# Substitutions in a nanobody against a Treponema RelE/StbE toxin

Our target was a RelE/StbE family addiction module toxin from Treponema: MAYKVRIADTAKANLDEIIRYIAEKLSNSKAAVSLLADFEKCKNNLKDLPYMYPLCNDTRLQKKGYRRFLFYKNYVALYSINDKGKIVNILHIFYAECDYAKSV

Our starting binder was this nanobody, numbered sequentially along its chain: QVQLVESGGGLVQPGGSLRLSCAASGRGSNLLAMNWVRQPPGKGLEWVSGIIAIIDRKTYADSVEGRFTIIRDNDKKMVYLQMTSLKTEDTAVYYCAKGLGGGKVEGLDYEGQGTQVTVSS

In silico complex, binder last:
Amino acid sequence: MAYKVRIADTAKANLDEIIRYIAEKLSNSKAAVSLLADFEKCKNNLKDLPYMYPLCNDTRLQKKGYRRFLFYKNYVALYSINDKGKIVNILHIFYAECDYAKSV
Amino acid sequence: QVQLVESGGGLVQPGGSLRLSCAASGRGSNLLAMNWVRQPPGKGLEWVSGIIAIIDRKTYADSVEGRFTIIRDNDKKMVYLQMTSLKTEDTAVYYCAKGLGGGKVEGLDYEGQGTQVTVSS
Repeated sequence: MAYKVRIADTAKANLDEIIRYIAEKLSNSKAAVSLLADFEKCKNNLKDLPYMYPLCNDTRLQKKGYRRFLFYKNYVALYSINDKGKIVNILHIFYAECDYAKSV
Repeated sequence: QVQLVESGGGLVQPGGSLRLSCAASGRGSNLLAMNWVRQPPGKGLEWVSGIIAIIDRKTYADSVEGRFTIIRDNDKKMVYLQMTSLKTEDTAVYYCAKGLGGGKVEGLDYEGQGTQVTVSS
């Protein structure tokens, strides 16, 4: 049975901020659309393959079972899996060079 | 390639309501960022509203905020513009457009014939 993939409000806000920066501040609408498309592709894979992406590198997050996927060059989406409920929750989106473990 | 077909325009009285439809055809779920733009008589195109469905972000021009609602039906590959409290200055040809313009028409892709909305007593 496929997993239901949800995007937490925090992750939606993270993604919106990134998109606005690229489309508006950098005046690069094409890149912003490409970033969205790549995010959606990675997100859709989680419906059938929730464990396909690696655990987070941070030991604390890894012990909680948190996983991450990379998309569009250097962006990271952090997610958790509720296996009994068949739900994947995408929790945060960061630029990869950021020390996001301190913010989670 | 995505083809966009607008419909639902017509003649309405001030204060009236109208719902515009935009049917999308083409491969995939490429309707990630959709917009409505309009061209009033004798004027250039102006941006009206936009939606980024995956994050449920809806945006509106100041002139229509509170009166217009952009809606996406992912299953039917439709985008709608629900218009209420229509004013004579809303008279325009309305087009749906693909892309992210940050509240501007530059960089948006619109290829349809548009649909005429006329608000008159």

Every structure and every effect on binding that follows was computed, and none was measured.

## Trial 1: L to V at position 32 and R to Y at position 57

Substituting L to V at position 32 and R to Y at position 57 yielded a binder predicted to grip the target far less firmly than the starting design. In the nanobody's first binding loop, CDR1, L32 had rested against target L36 and A37. In CDR2, R57 had formed a salt bridge with target D16 while lying against the similarly charged R20.

Valine shortened one side chain, tyrosine removed the other's charge, and the variant could not be placed reliably on the target. Either substitution might have been responsible. The starting design remained the running best.

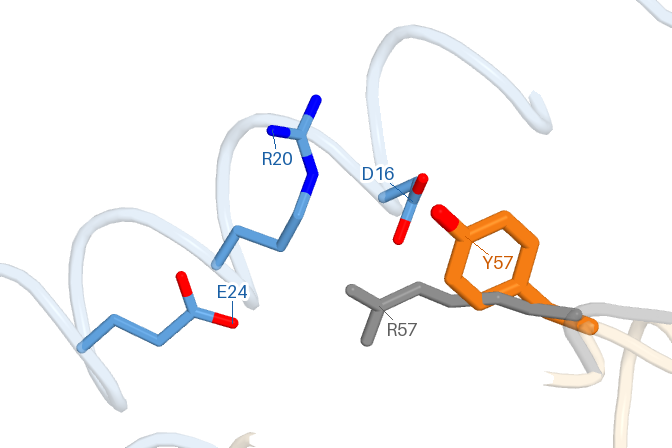
R to Y at position 57 near target D16, R20 and E24, with the variant laid onto the earlier pose, the old side chain gray, the new one orange and target residues blue. The close-ups each come from a single predicted structure, whose polar contacts are dashed; a bond that most other predictions lack is treated as absent in the text.

## Trial 2: A to P at position 53

With A to P at position 53 introduced, the predicted affinity rose, and this became the running best. Neither alanine nor proline made steady contact with the target, so direct contacts did not explain the gain. Proline restricts the backbone, though, and it may have steadied CDR2 between binder I52 and I54, both of which touched the target.

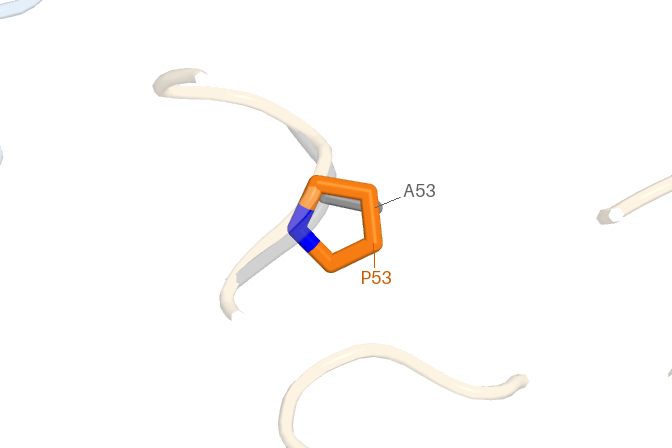
A to P at position 53, with no target residue close enough to be drawn.

## Trial 3: I to Y at position 55

Predicted binding under I to Y at position 55 was severely impaired. The isoleucine had nestled against K12, L15 and D16 on a target helix. Tyrosine kept those neighbors and even added a hydrogen bond to D16.

But notice what happened around it. The binder shifted, its I54 lost touch with target I7, and its D56 lost a salt bridge to target K12. The ring was probably too bulky for the original arrangement, and the new hydrogen bond did not make up for the disturbance.

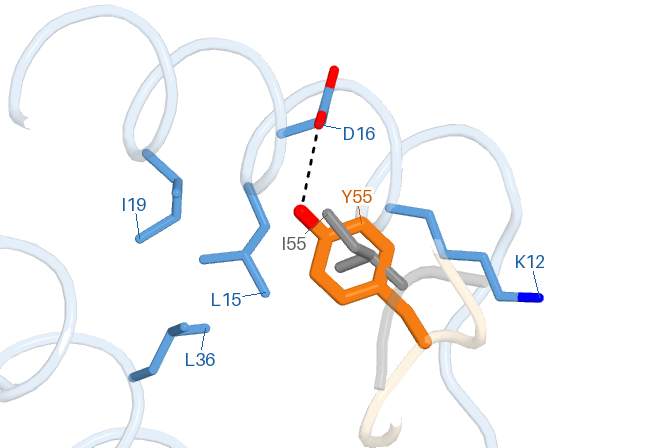
I to Y at position 55, with target K12, L15, D16, I19 and L36.

## Trial 4: I to N at position 52

The variant with I to N at position 52 had a far looser modelled grip than the running best. Binder I52 had leaned on target L36, one hydrocarbon side chain against another. With asparagine, no dependable arrangement of the complex emerged. Asparagine is similar in size, but its amide needs hydrogen bonding partners, which this oily patch was unlikely to supply.

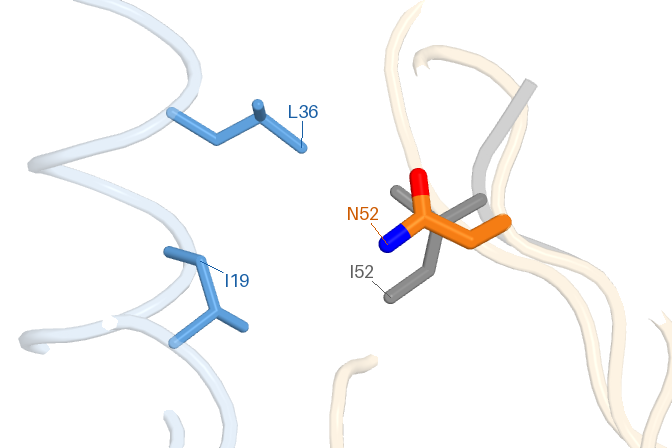
I to N at position 52, with target I19 and L36.

## Trial 5: I to W at position 52 and I to F at position 55

Given I to W at position 52 and I to F at position 55, the binder was expected to bind much less strongly. The isoleucines had met target L36 from position 52, and target K12, L15 and D16 from position 55. The variant's placement was too uncertain for us to read new contacts.

Both replacements were hydrophobic, so being oily was evidently not enough. The large rings may have crowded the helical surface, although we could not separate their effects.

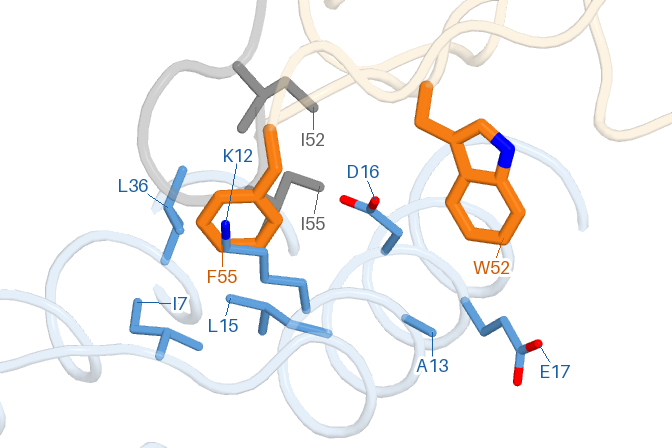
I to W at position 52 and I to F at position 55, with target residues including K12, L15, D16 and L36.

## Trial 6: L to V at positions 32 and 100

Substituting L to V at both position 32 and position 100 yielded a binder predicted to grip more firmly than the running best. Binder L32 had reached target L36, A37 and E40, whereas valine touched only L36. In CDR3, L100 had lain against target A32 and V33. Valine there met target A23 and A32, and kept the backbone hydrogen bond to target S29.

So a design could improve while giving up some contacts. Perhaps the compact valines seated better against the helices, but neither could take the credit alone. Both were carried forward with P53. Since V32 was acceptable here, suspicion for the first trial now leaned toward the tyrosine.

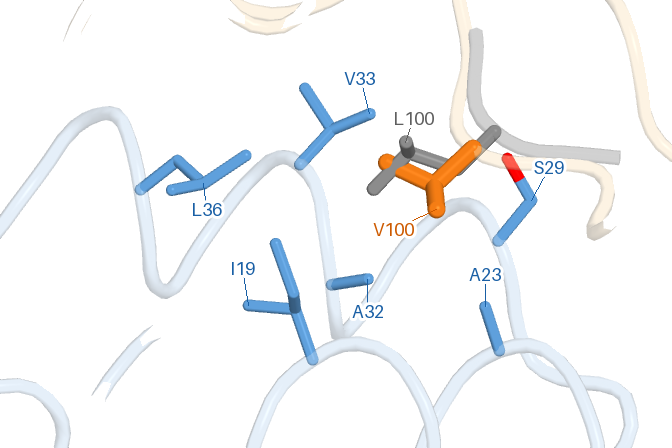
L to V at position 100, with target I19, A23, S29, A32, V33 and L36.

## Trial 7: V to I at position 32 and A to R at position 33

With V to I at position 32 and A to R at position 33 introduced, the computed affinity fell sharply. Binder V32 had sat against target L36, and binder A33 had only grazed target V33 and L36. The variant found no convincing way to dock. A long, charged arginine facing those hydrophobic residues was a plausible cause, though the isoleucine may have contributed.

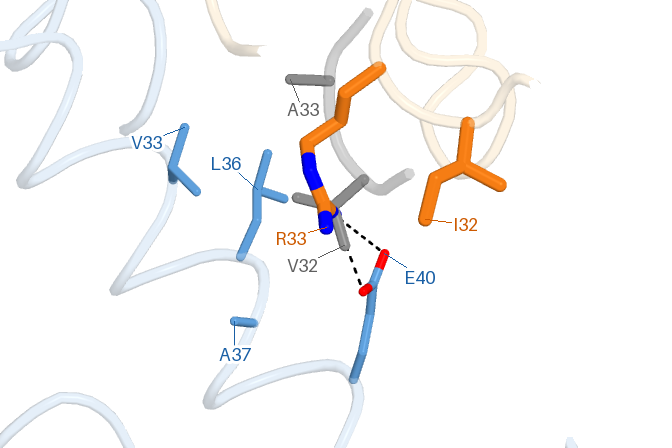
V to I at position 32 and A to R at position 33, with target V33, L36, A37 and E40.

## Trial 8: R to H at position 57 and G to A at position 107

Modelled binding under R to H at position 57 and G to A at position 107 was impaired. Histidine, shorter and mostly neutral, gave up arginine's salt bridge to target D16 and merely brushed D16 and R20. In CDR3, position 107 kept its backbone hydrogen bond to target S29. The visible loss was therefore at position 57, although this pair alone could not settle the blame.

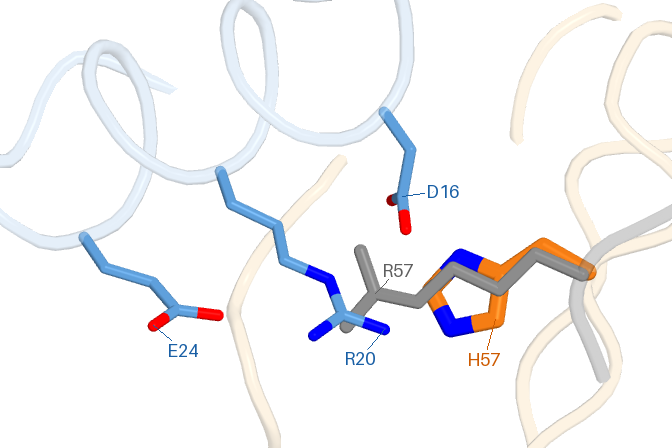
R to H at position 57, with target D16, R20 and E24.

## Trial 9: V to L at position 32 and D to G at position 56

The variant with V to L at position 32 and D to G at position 56 had a looser predicted grip than the running best. Leucine reached beyond target L36 to regain A37 and E40. Glycine, however, lost the aspartate's salt bridge to target K12, and binder I54 came away from target K43.

Once again, broader contact at position 32 went with the poorer design. Removing a charge pair and making CDR2 more flexible could also have accounted for the decline.

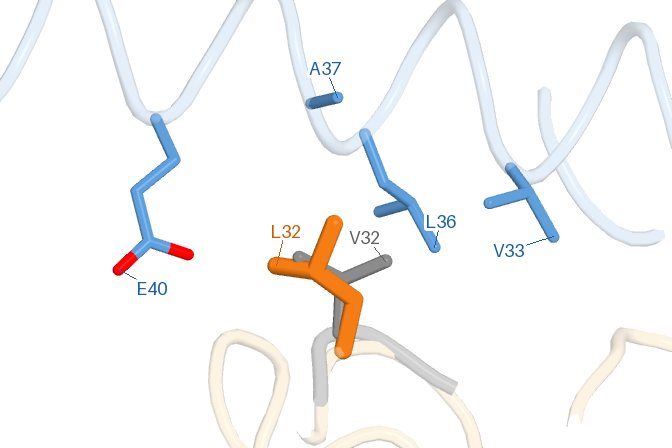
V to L at position 32, with target V33, L36, A37 and E40.

## Trial 10: V to H at position 100

Given V to H at position 100, the binder was expected to bind far less strongly. The backbone hydrogen bond to target S29 survived, but valine's contacts with target A23 and A32 disappeared, and binder I52 parted from target I19. Those small alanines apparently suited an aliphatic partner better than a polar ring, and the backbone bond could not compensate.

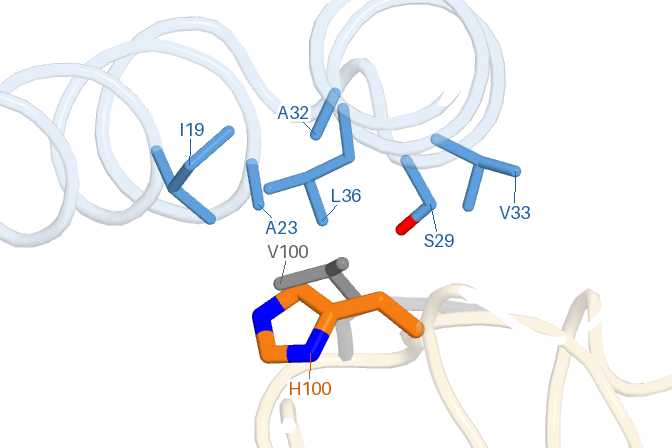
V to H at position 100, with target I19, A23, S29, A32, V33 and L36.

## Trial 11: R to H at position 57

On its own, R to H at position 57 yielded a binder predicted to grip far less firmly than the running best. The nanobody adopted a different pose, with histidine against target V33, away from arginine's partners D16 and R20. This suggested that the salt bridge helped to orient the whole binder. The contacts did not explain why the same substitution had cost less alongside alanine at position 107.

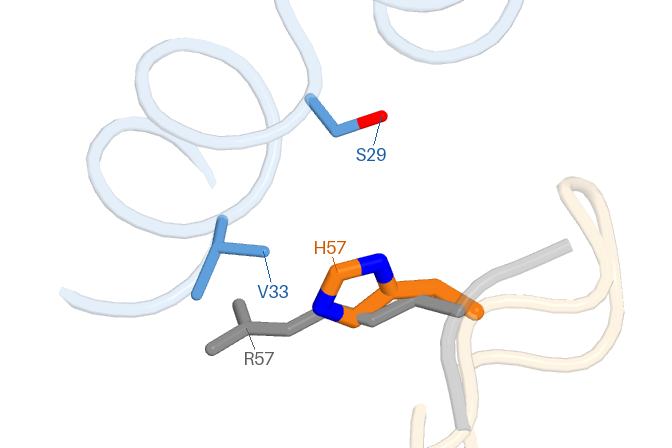
R to H at position 57, with target S29 and V33 and the old binder laid onto the new pose.

## Trial 12: I to D at position 55

With I to D at position 55 introduced, the predicted affinity fell steeply, and the modelled complex was unreliable. Recall that this isoleucine had touched target K12, L15 and D16. You might imagine an aspartate pairing with the lysine. But it also removed hydrophobic surface next to L15 and would have put a negative charge beside D16, which probably outweighed any attraction.

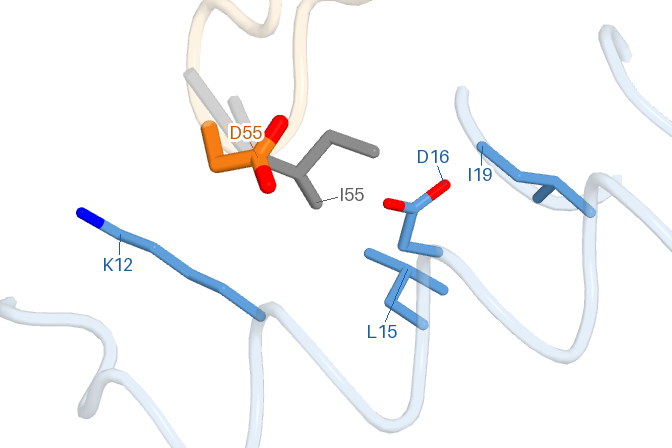
I to D at position 55, with target K12, L15, D16 and I19 and the variant laid onto the earlier pose.

## Trial 13: I to V at position 54

Predicted binding under I to V at position 54 was essentially preserved. Isoleucine had spanned I7 on a target strand and F39, E40 and K43 on a target helix. Valine held on to just F39 and E40, which suggested that a branched hydrophobic side chain at that central spot was enough. With no clear gain, the running best kept I54.

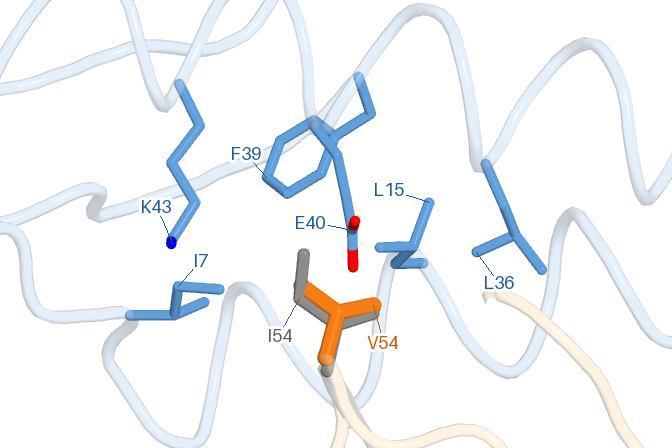
I to V at position 54, with target I7, L15, L36, F39, E40 and K43.

## Trial 14: R to N at position 57

The variant with R to N at position 57 had a much looser computed grip than the running best. The salt bridge to target D16 and the contact with R20 were gone, and the nanobody sat differently, its asparagine just skimming target V33. A short, neutral amide seemed unable to replace arginine's reach and charge.

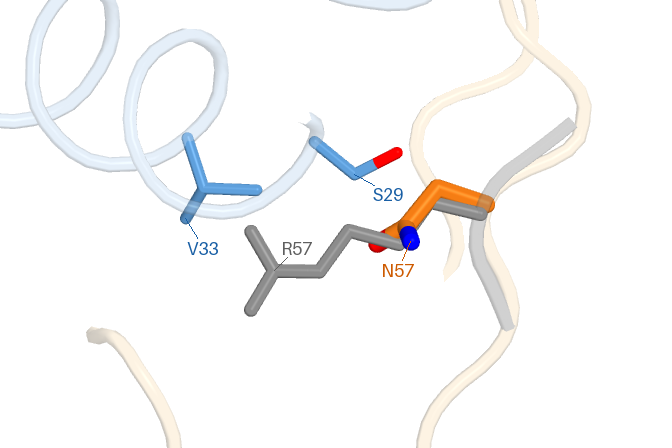
R to N at position 57, with target S29 and V33 and the old binder laid onto the new pose.

## Trial 15: R to N at position 57 and G to Y at position 99

Given R to N at position 57 and G to Y at position 99, the binder was expected to bind far less strongly. Binder G99 had only lightly touched target S29 and V33, and the variant gave no trustworthy placement. Asparagine again removed the charged partner of target D16, a change already costly alone. All we could say of the tyrosine was that it provided no rescue.

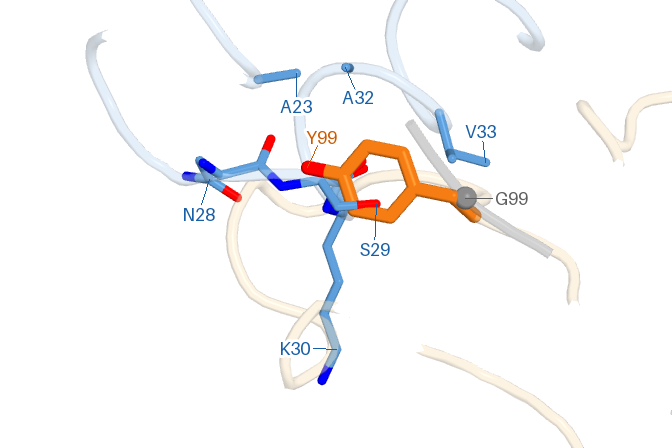
G to Y at position 99, with target A23, N28, S29, K30, A32 and V33 and the variant laid onto the earlier pose.

## Trial 16: R to W at position 57

Substituting R to W at position 57 yielded a binder predicted to grip much less firmly, and its position on the target was uncertain. Tryptophan offered plenty of surface to lay against target R20, but no positive charge for D16. Like tyrosine, histidine and asparagine, it removed the like charge near R20, yet the lost salt bridge appeared to matter more.

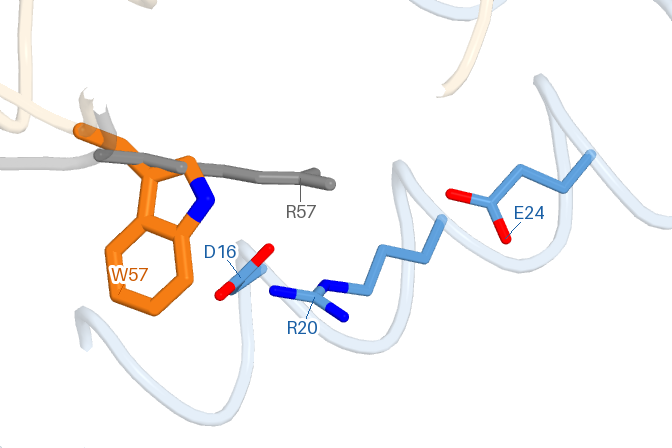
R to W at position 57, with target D16, R20 and E24 and the variant laid onto the earlier pose.

## The overall best design

The best design came from trial 6 and carried A to P at position 53 and L to V at positions 32 and 100. It was predicted to bind better than the starting design, with moderate confidence in the modelled interface.

Its sequence was: QVQLVESGGGLVQPGGSLRLSCAASGRGSNLVAMNWVRQPPGKGLEWVSGIIPIIDRKTYADSVEGRFTIIRDNDKKMVYLQMTSLKTEDTAVYYCAKGVGGGKVEGLDYEGQGTQVTVSS

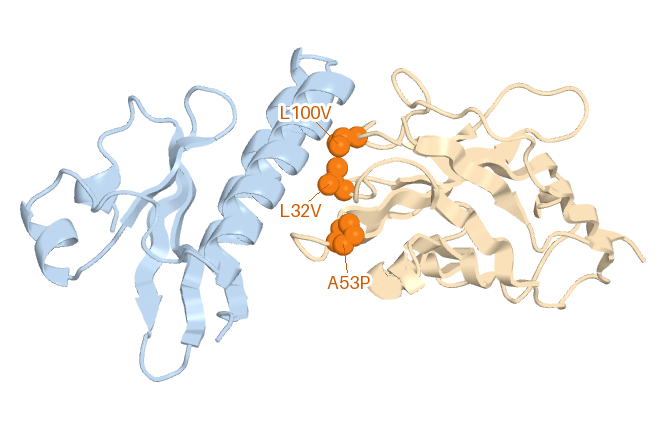
The whole final complex, with the target pale blue, the binder pale orange and the side chains that differ from the start as orange spheres.

So what did this target want from a binder? The predictions favored branched aliphatic side chains against its largely helical face. Binder I52 met target I19 and L36, binder I55 met target K12, L15 and D16, and either isoleucine or valine at position 54 met target F39 and E40. Proline was favored at position 53, possibly for loop shape. Valines at positions 32 and 100 were favored as a pair, the former against target L36 and the latter against target A23 and A32.

Beside that hydrophobic patch, the predictions favored complementary charges: binder R57 for target D16 above all and, less certainly, binder D56 for target K12. The backbone at binder positions 100 and 107 supplied hydrogen bonds to target S29.

They argued against polar replacements at positions 52, 55 and 100, aromatic bulk in CDR2, and every replacement tried for R57. Arginine at position 33 also looked unpromising, although it was never tested alone.